The target is a DUF1499 domain-containing protein from a Euryarchaeota archaeon. Its binding site is a largely hydrophobic patch of loops and adjoining strands.

Target sequence: MIGPNSYRSDNLTELRINSSLEEVMAEVGIWLDSQSGTDVIGEWPGQTHSVFRTLMFRFPDDFVVRGFCDNGDTVLHIYSKSRLGVSDLGVNKARVLSFNDYMSNIEMATSECT

Starting design, a 79-residue helical minibinder: DYYYNKLLKIAKKLGISESDFYNFIKSMDNKAYELGASEAQAKKLKKVLASKFESILKSIPNVNEAFKKLRDEVFKEVL

Here is the predicted structure of the unmutated complex.
């Protein structure tokens, strides 16, 4: 069955953290390192690009996190997409939701995003 | 992937759509993740799947029942 093969965080409650961009993106890196089958393939100020590979057949999914400052807070936008594209069976949405839940529940030192 | 392409050829020979085949393969991957299979177990799951794939699919006319039996037997053997 052909269906969606990507998910963006646009439809979720905004992921906003009262910490600096540098600290928030460092925490993103910690979460990515904790995920099995994941490689970070690109890092820029305020952006990471990682690849998640499935356990048996190693199908690649891209996972992009962008952060920017808004009114002293860091706001994150997430995009997760399967490279092989009949249907992702909801995996990209589940991944974004899991990331969002993690980032929404961590306790970080308050600092200003400039 | 060698195993993916090998199994896809068999599925097509048996009249199974590429979409149904892909969805089955993704479900195997998802179940392996859900059960916490190690990398070694995941490799063994692929090999056992390949050894049972054609025989089980030939023996059960309903493809969804065949996929379910195939998935159940492969995971039972490895996990």
């Amino acid at each position: 069955m052909i269906g969606p093969n990507s998910y963006r965080s646009d439809n979720l409650t905004e992921l906003r953290i009262n910490s600096s961009l540098e600290e928030v993106m460092a925490e993103v890196g910690i979460w990515l390192d904790s995920q099995s089958g994941t490689d970070v393939i690109g890092e820029w100020p305020g952006q990471t690009h990682s690849v998640f590979r499935t356990l048996m057949f190693r199908f690649p999914d891209d996972f992009v996190v962008r952060g920017f400052c808004d009114n002293g807070d860091t706001v994150l936008h997430i995009y997760s997409k399967s490279r092989l594209g009949v249907s992702d069976l909801g995996v990209n949405k589940a991944r974004v939701l899991s990331f969002n839940d993690y980032m929404s529940n961590i306790e970080m030192a308050t600092s200003e995003c400039t | 992937d060698y195993y993916y392409n090998k199994l896809l050829k068999i599925a097509k020979k048996l009249g199974i759509s590429e979409s149904d085949f892909y969805n089955f393969i993704k479900s195997m991957d998802n179940k392996a993740y859900e059960l916490g299979a190690s990398e070694a177990q995941a490799k063994k799951l692929k090999k056992v799947l390949a050894s049972k794939f054609e025989s089980i699919l030939k023996s059960i006319p309903n493809v969804n029942e065949a996929f379910k039996k195939l998935r159940d037997e492969v995971f039972k053997e490895v996990l």

At the outset, binder helices 2 and 3 gather around target Met56 and Phe57, with further contacts at Phe59, Val86 and Leu89. Binder Asp29 hydrogen-bonds to target Thr54 and to the backbone from Leu55 through Phe57.

Each design below changes the incumbent, the best design so far, and is compared with it. All structures and binding effects are computed, not measured.

## Design 1: I25L

According to the prediction, the I25L variant binds better than the starting design. On helix 2, leucine rests against target Phe57 and Phe59 as isoleucine does, and binder Leu7 now also meets Phe57. Moving the side chain's branch away from the backbone may ease the fit between these rings. Leu25 is kept.

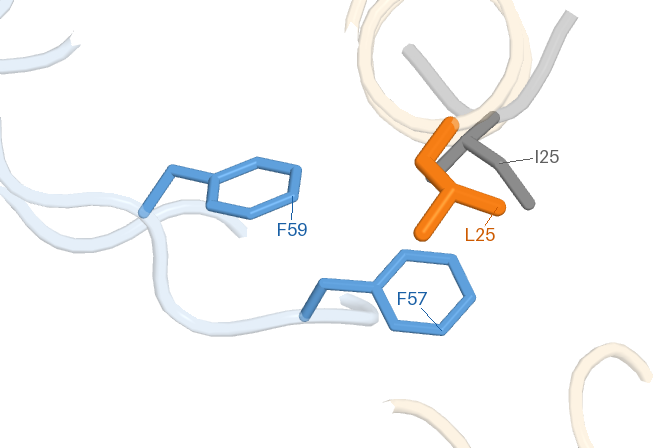
I25L beside target Phe57 and Phe59, with the old side chain gray, the new one orange and target residues blue. Dashes in these pictures mark polar contacts in a single prediction; the text goes by what most predictions agree on, which may be fewer bonds.

## Design 2: L25V

Set against the incumbent, L25V has inferior predicted binding. Valine still reaches target Phe57 and Phe59, but binder Leu7 loses its contact with Phe57. Shorter than leucine and branched like isoleucine, valine probably fills the space less well. Leu25 stays.

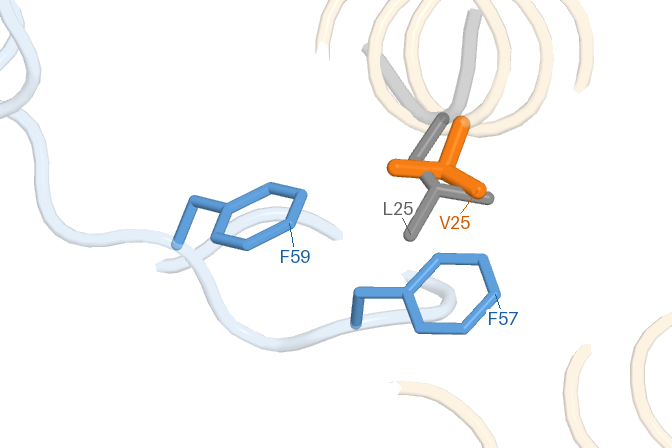
L25V beside target Phe57 and Phe59.

## Design 3: N23V

N23V, in helix 2, is predicted to favor binding strongly. The incumbent's asparagine only grazes target Val86, Ser87 and Leu89, whereas valine settles against Met1, Val86 and Leu89. A nonpolar side chain likely suits these greasy neighbors better than an amide, which is costly to strip of water. The change is carried forward.

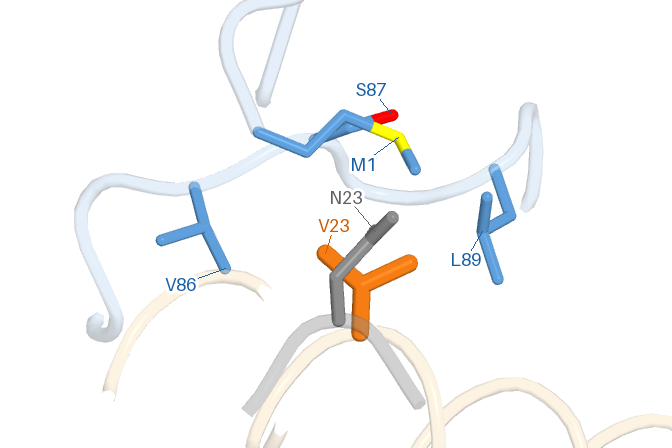
N23V with target Met1, Val86, Ser87 and Leu89.

## Design 4: Y22K

Variant Y22K shows a gain in computed affinity and becomes the incumbent. Tyrosine at this helix 2 position contacts target Val86, and lysine adds Leu84, plausibly through its long hydrocarbon stem. Elsewhere, binder Lys26 gains a hydrogen bond to target Ser82, while binder Tyr4 loses target Phe57. The benefit may therefore come partly from neighbors adjusting.

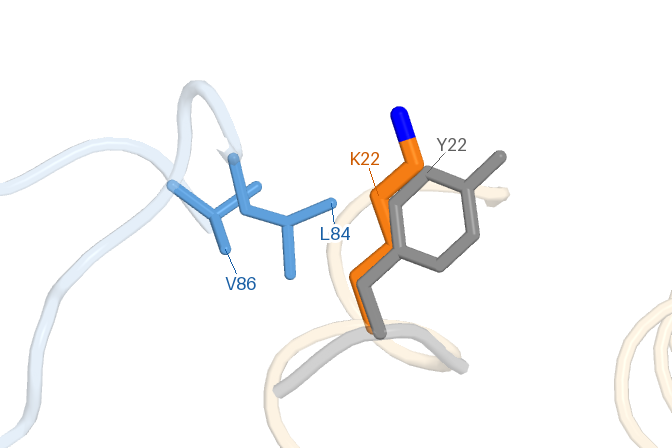
Y22K next to target Leu84 and Val86.

## Design 5: Y33T

The modelled effect of Y33T on binding is neutral. Tyr33, on helix 2, has no lasting contact with the target, and threonine merely brushes target Leu55. The position appears peripheral, and the incumbent keeps its tyrosine.

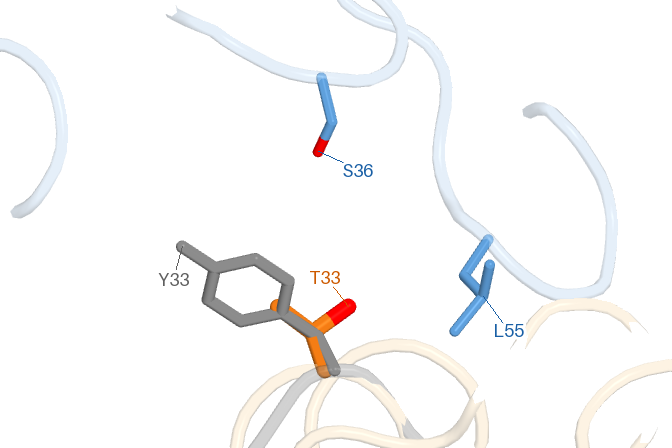
Y33T with target Ser36 and Leu55.

## Design 6: M28Y

The M28Y variant is predicted to bind far worse than the incumbent. Binder Met28, on helix 2, lies against target Met56, a contact that tyrosine almost entirely gives up. A rigid ring may be unable to follow this surface as flexible methionine does. Met28 stays.

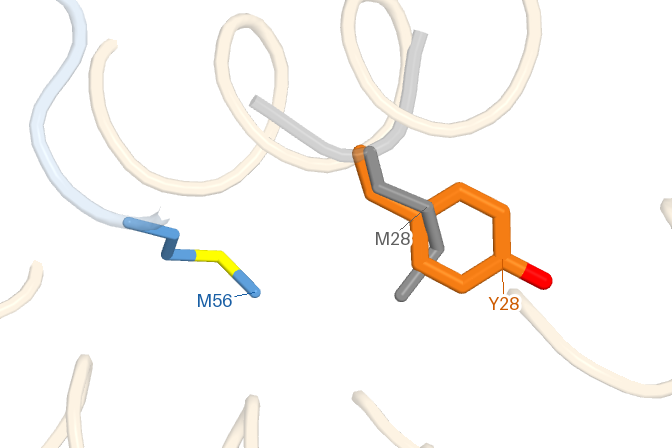
M28Y beside target Met56.

## Design 7: S19K

Compared with the incumbent, S19K has inferior computed binding. Ser19, on helix 2, sits against target Met1 and hydrogen-bonds to its backbone. Lysine loses that bond and only skims target Met1 and Val86, which suggests that a short polar group serves better here. The change is dropped.

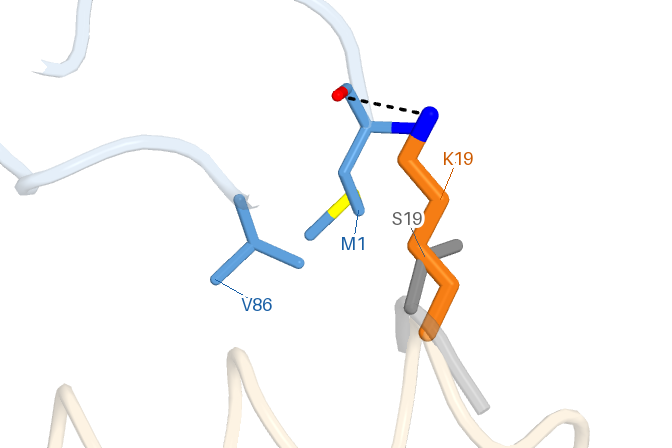
S19K near target Met1 and Val86.

## Design 8: L45K

L45K, in helix 3, strongly disfavors binding in the prediction. Leu45 is part of the nonpolar wall around target Met56, while lysine makes no sustained contact with the target. Putting a charge into that wall probably spoils the seat for Met56. Leu45 is retained.

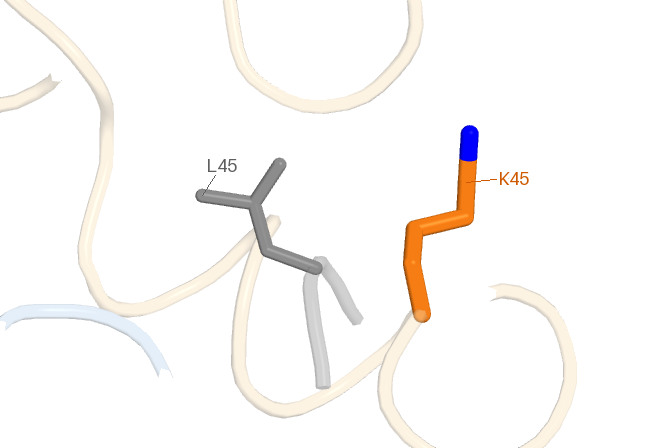
L45K, with the old binder laid onto the new pose and no target residue near enough to draw.

## Design 9: M28F

Variant M28F shows a large loss in predicted affinity. Phenylalanine, like methionine, stays against target Met56, so the contacts alone do not explain the result. Since tyrosine also fares badly, the likely problem is the ring's bulk or stiffness rather than tyrosine's hydroxyl. Met28 again stays.

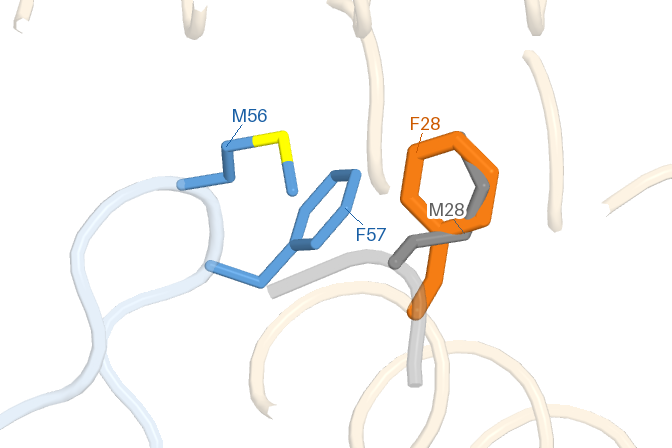
M28F with target Met56 and Phe57.

## Design 10: N30L

Judged against the incumbent, the expected effect of N30L on binding is an improvement. Asparagine on helix 2 has only glancing contact with target Asp88, Leu89 and Val91. Leucine packs against Leu89, although binder Val23 gives up its own contact with that residue. Leucine may simply cover this hydrophobic spot better, and it joins the incumbent.

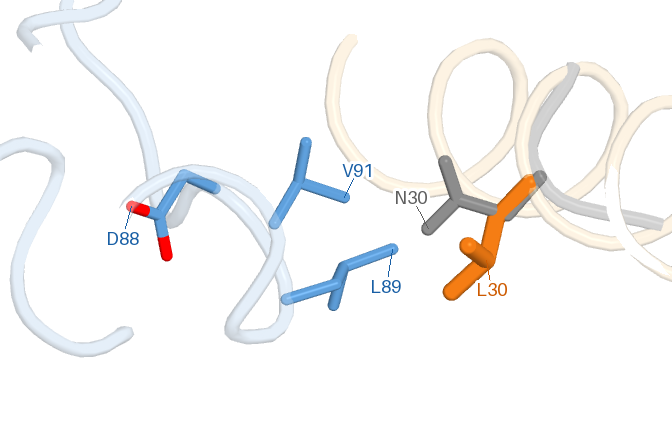
N30L near target Asp88, Leu89 and Val91.

## Design 11: K26E

According to the prediction, K26E binds far worse than the incumbent. Lys26, on helix 2, lies along target Phe59 and Leu84 and hydrogen-bonds to Ser82. The variant cannot be placed reliably on the target, so its contacts are unknown. Glutamate is shorter and oppositely charged, and could both forfeit those interactions and be repelled by target Asp88. Lys26 remains.

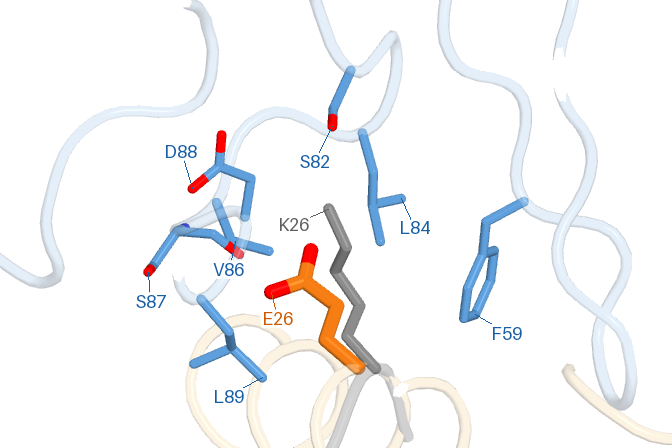
K26E laid onto the earlier design's pose, with target residues including Phe59, Ser82, Leu84 and Asp88.

## Design 12: L25A

Set against the incumbent, L25A is inferior in modelled binding. Alanine still contacts target Phe57 and Phe59, while binder Tyr4 picks up target Phe57 and binder Val23 picks up target Met1. These additions apparently cannot replace leucine's nonpolar bulk, so touching more residues need not mean a better fit. Leu25 stays.

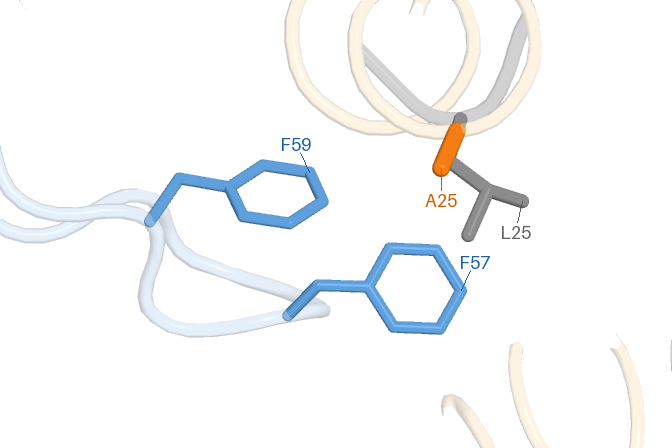
L25A beside target Phe57 and Phe59.

## Design 13: Y4F

Y4F, in helix 1, has a neutral influence on predicted binding. Either ring leans on target Phe59, suggesting that the hydroxyl contributes little. The incumbent keeps Tyr4.

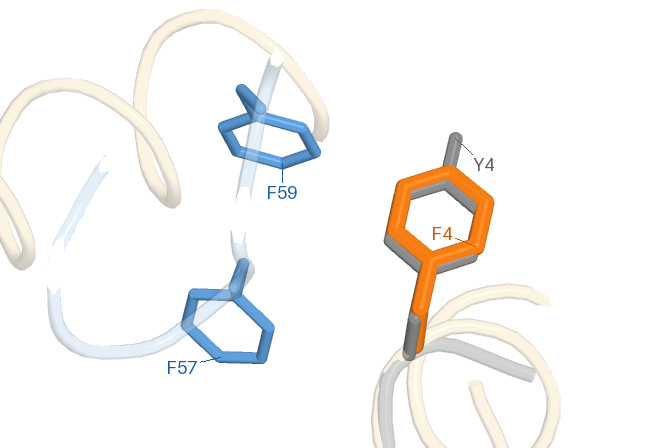
Y4F with target Phe57 and Phe59.

## Design 14: L25Y

Variant L25Y shows a large loss in computed affinity. Leucine fits against target Phe57 and Phe59, but with tyrosine no trustworthy arrangement of the complex emerges. A large ring with a polar tip probably overfills the space that valine and alanine seem to underfill. The change is discarded.

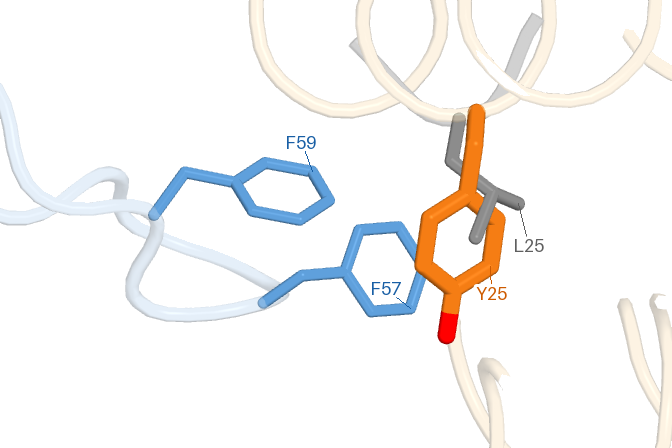
L25Y with target Phe57 and Phe59.

## Design 15: K46A

The predicted effect of K46A on binding is neutral. Lys46, on helix 3, contacts target Met56 and Phe57 and hydrogen-bonds to the Met56 backbone, while alanine keeps only the Phe57 contact. The bond may be worth little because water can satisfy the same groups. With no gain from the change, Lys46 stays.

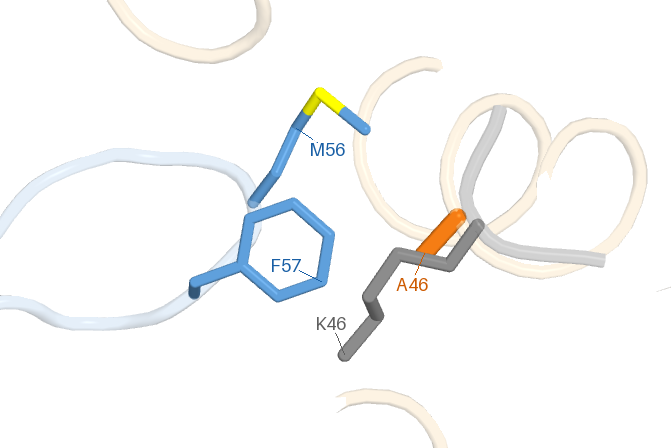
K46A beside target Met56 and Phe57.

## Design 16: N5D

The N5D variant is expected to bind about as well as the incumbent. Neither asparagine nor aspartate at this helix 1 position holds a contact with the target, which probably explains why the added charge matters little. Asn5 is retained.

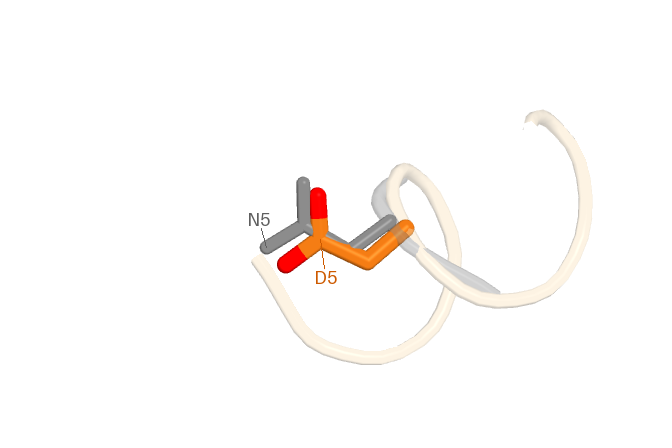
N5D, with no target residue near enough to draw.

## What the target wants

The best design overall combines Y22K+N23V+I25L+N30L, all on helix 2. It is predicted to bind far better than the start, and its interface is modelled with confidence.

Final sequence: DYYYNKLLKIAKKLGISESDFKVFLKSMDLKAYELGASEAQAKKLKKVLASKFESILKSIPNVNEAFKKLRDEVFKEVL

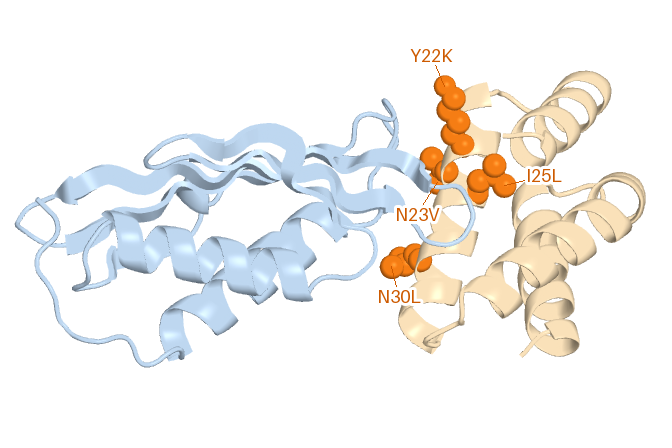
The final complex, with the target pale blue, the binder pale orange and the side chains changed by Y22K+N23V+I25L+N30L as orange spheres.

The predictions favor well-fitted aliphatic side chains around target Met56, Phe57 and Phe59. Binder position 25 does best with leucine, ahead of isoleucine, smaller residues and tyrosine. Around target Met56, they favor binder Met28 over aromatic rings and Leu45 over lysine. Binder Ala32 and Ala42 also line this site, and Asp29 keeps its hydrogen bonds there, but these positions are untested.

Along the target stretch from Ser82 to Leu89, the predictions favor nonpolar Val23 and Leu30 over the binder's original asparagines. They also favor lysine at binder positions 22 and 26, where long stems can cover hydrophobic surface and Lys26 bonds to target Ser82. Nearby, binder position 19 does better with serine than with lysine.

The changes tried at binder positions 4, 5, 33 and 46 make little predicted difference. Those most to be avoided are tyrosine at 25, an aromatic ring at 28, a charge reversal at 26 and lysine in place of the nonpolar side chain at 45.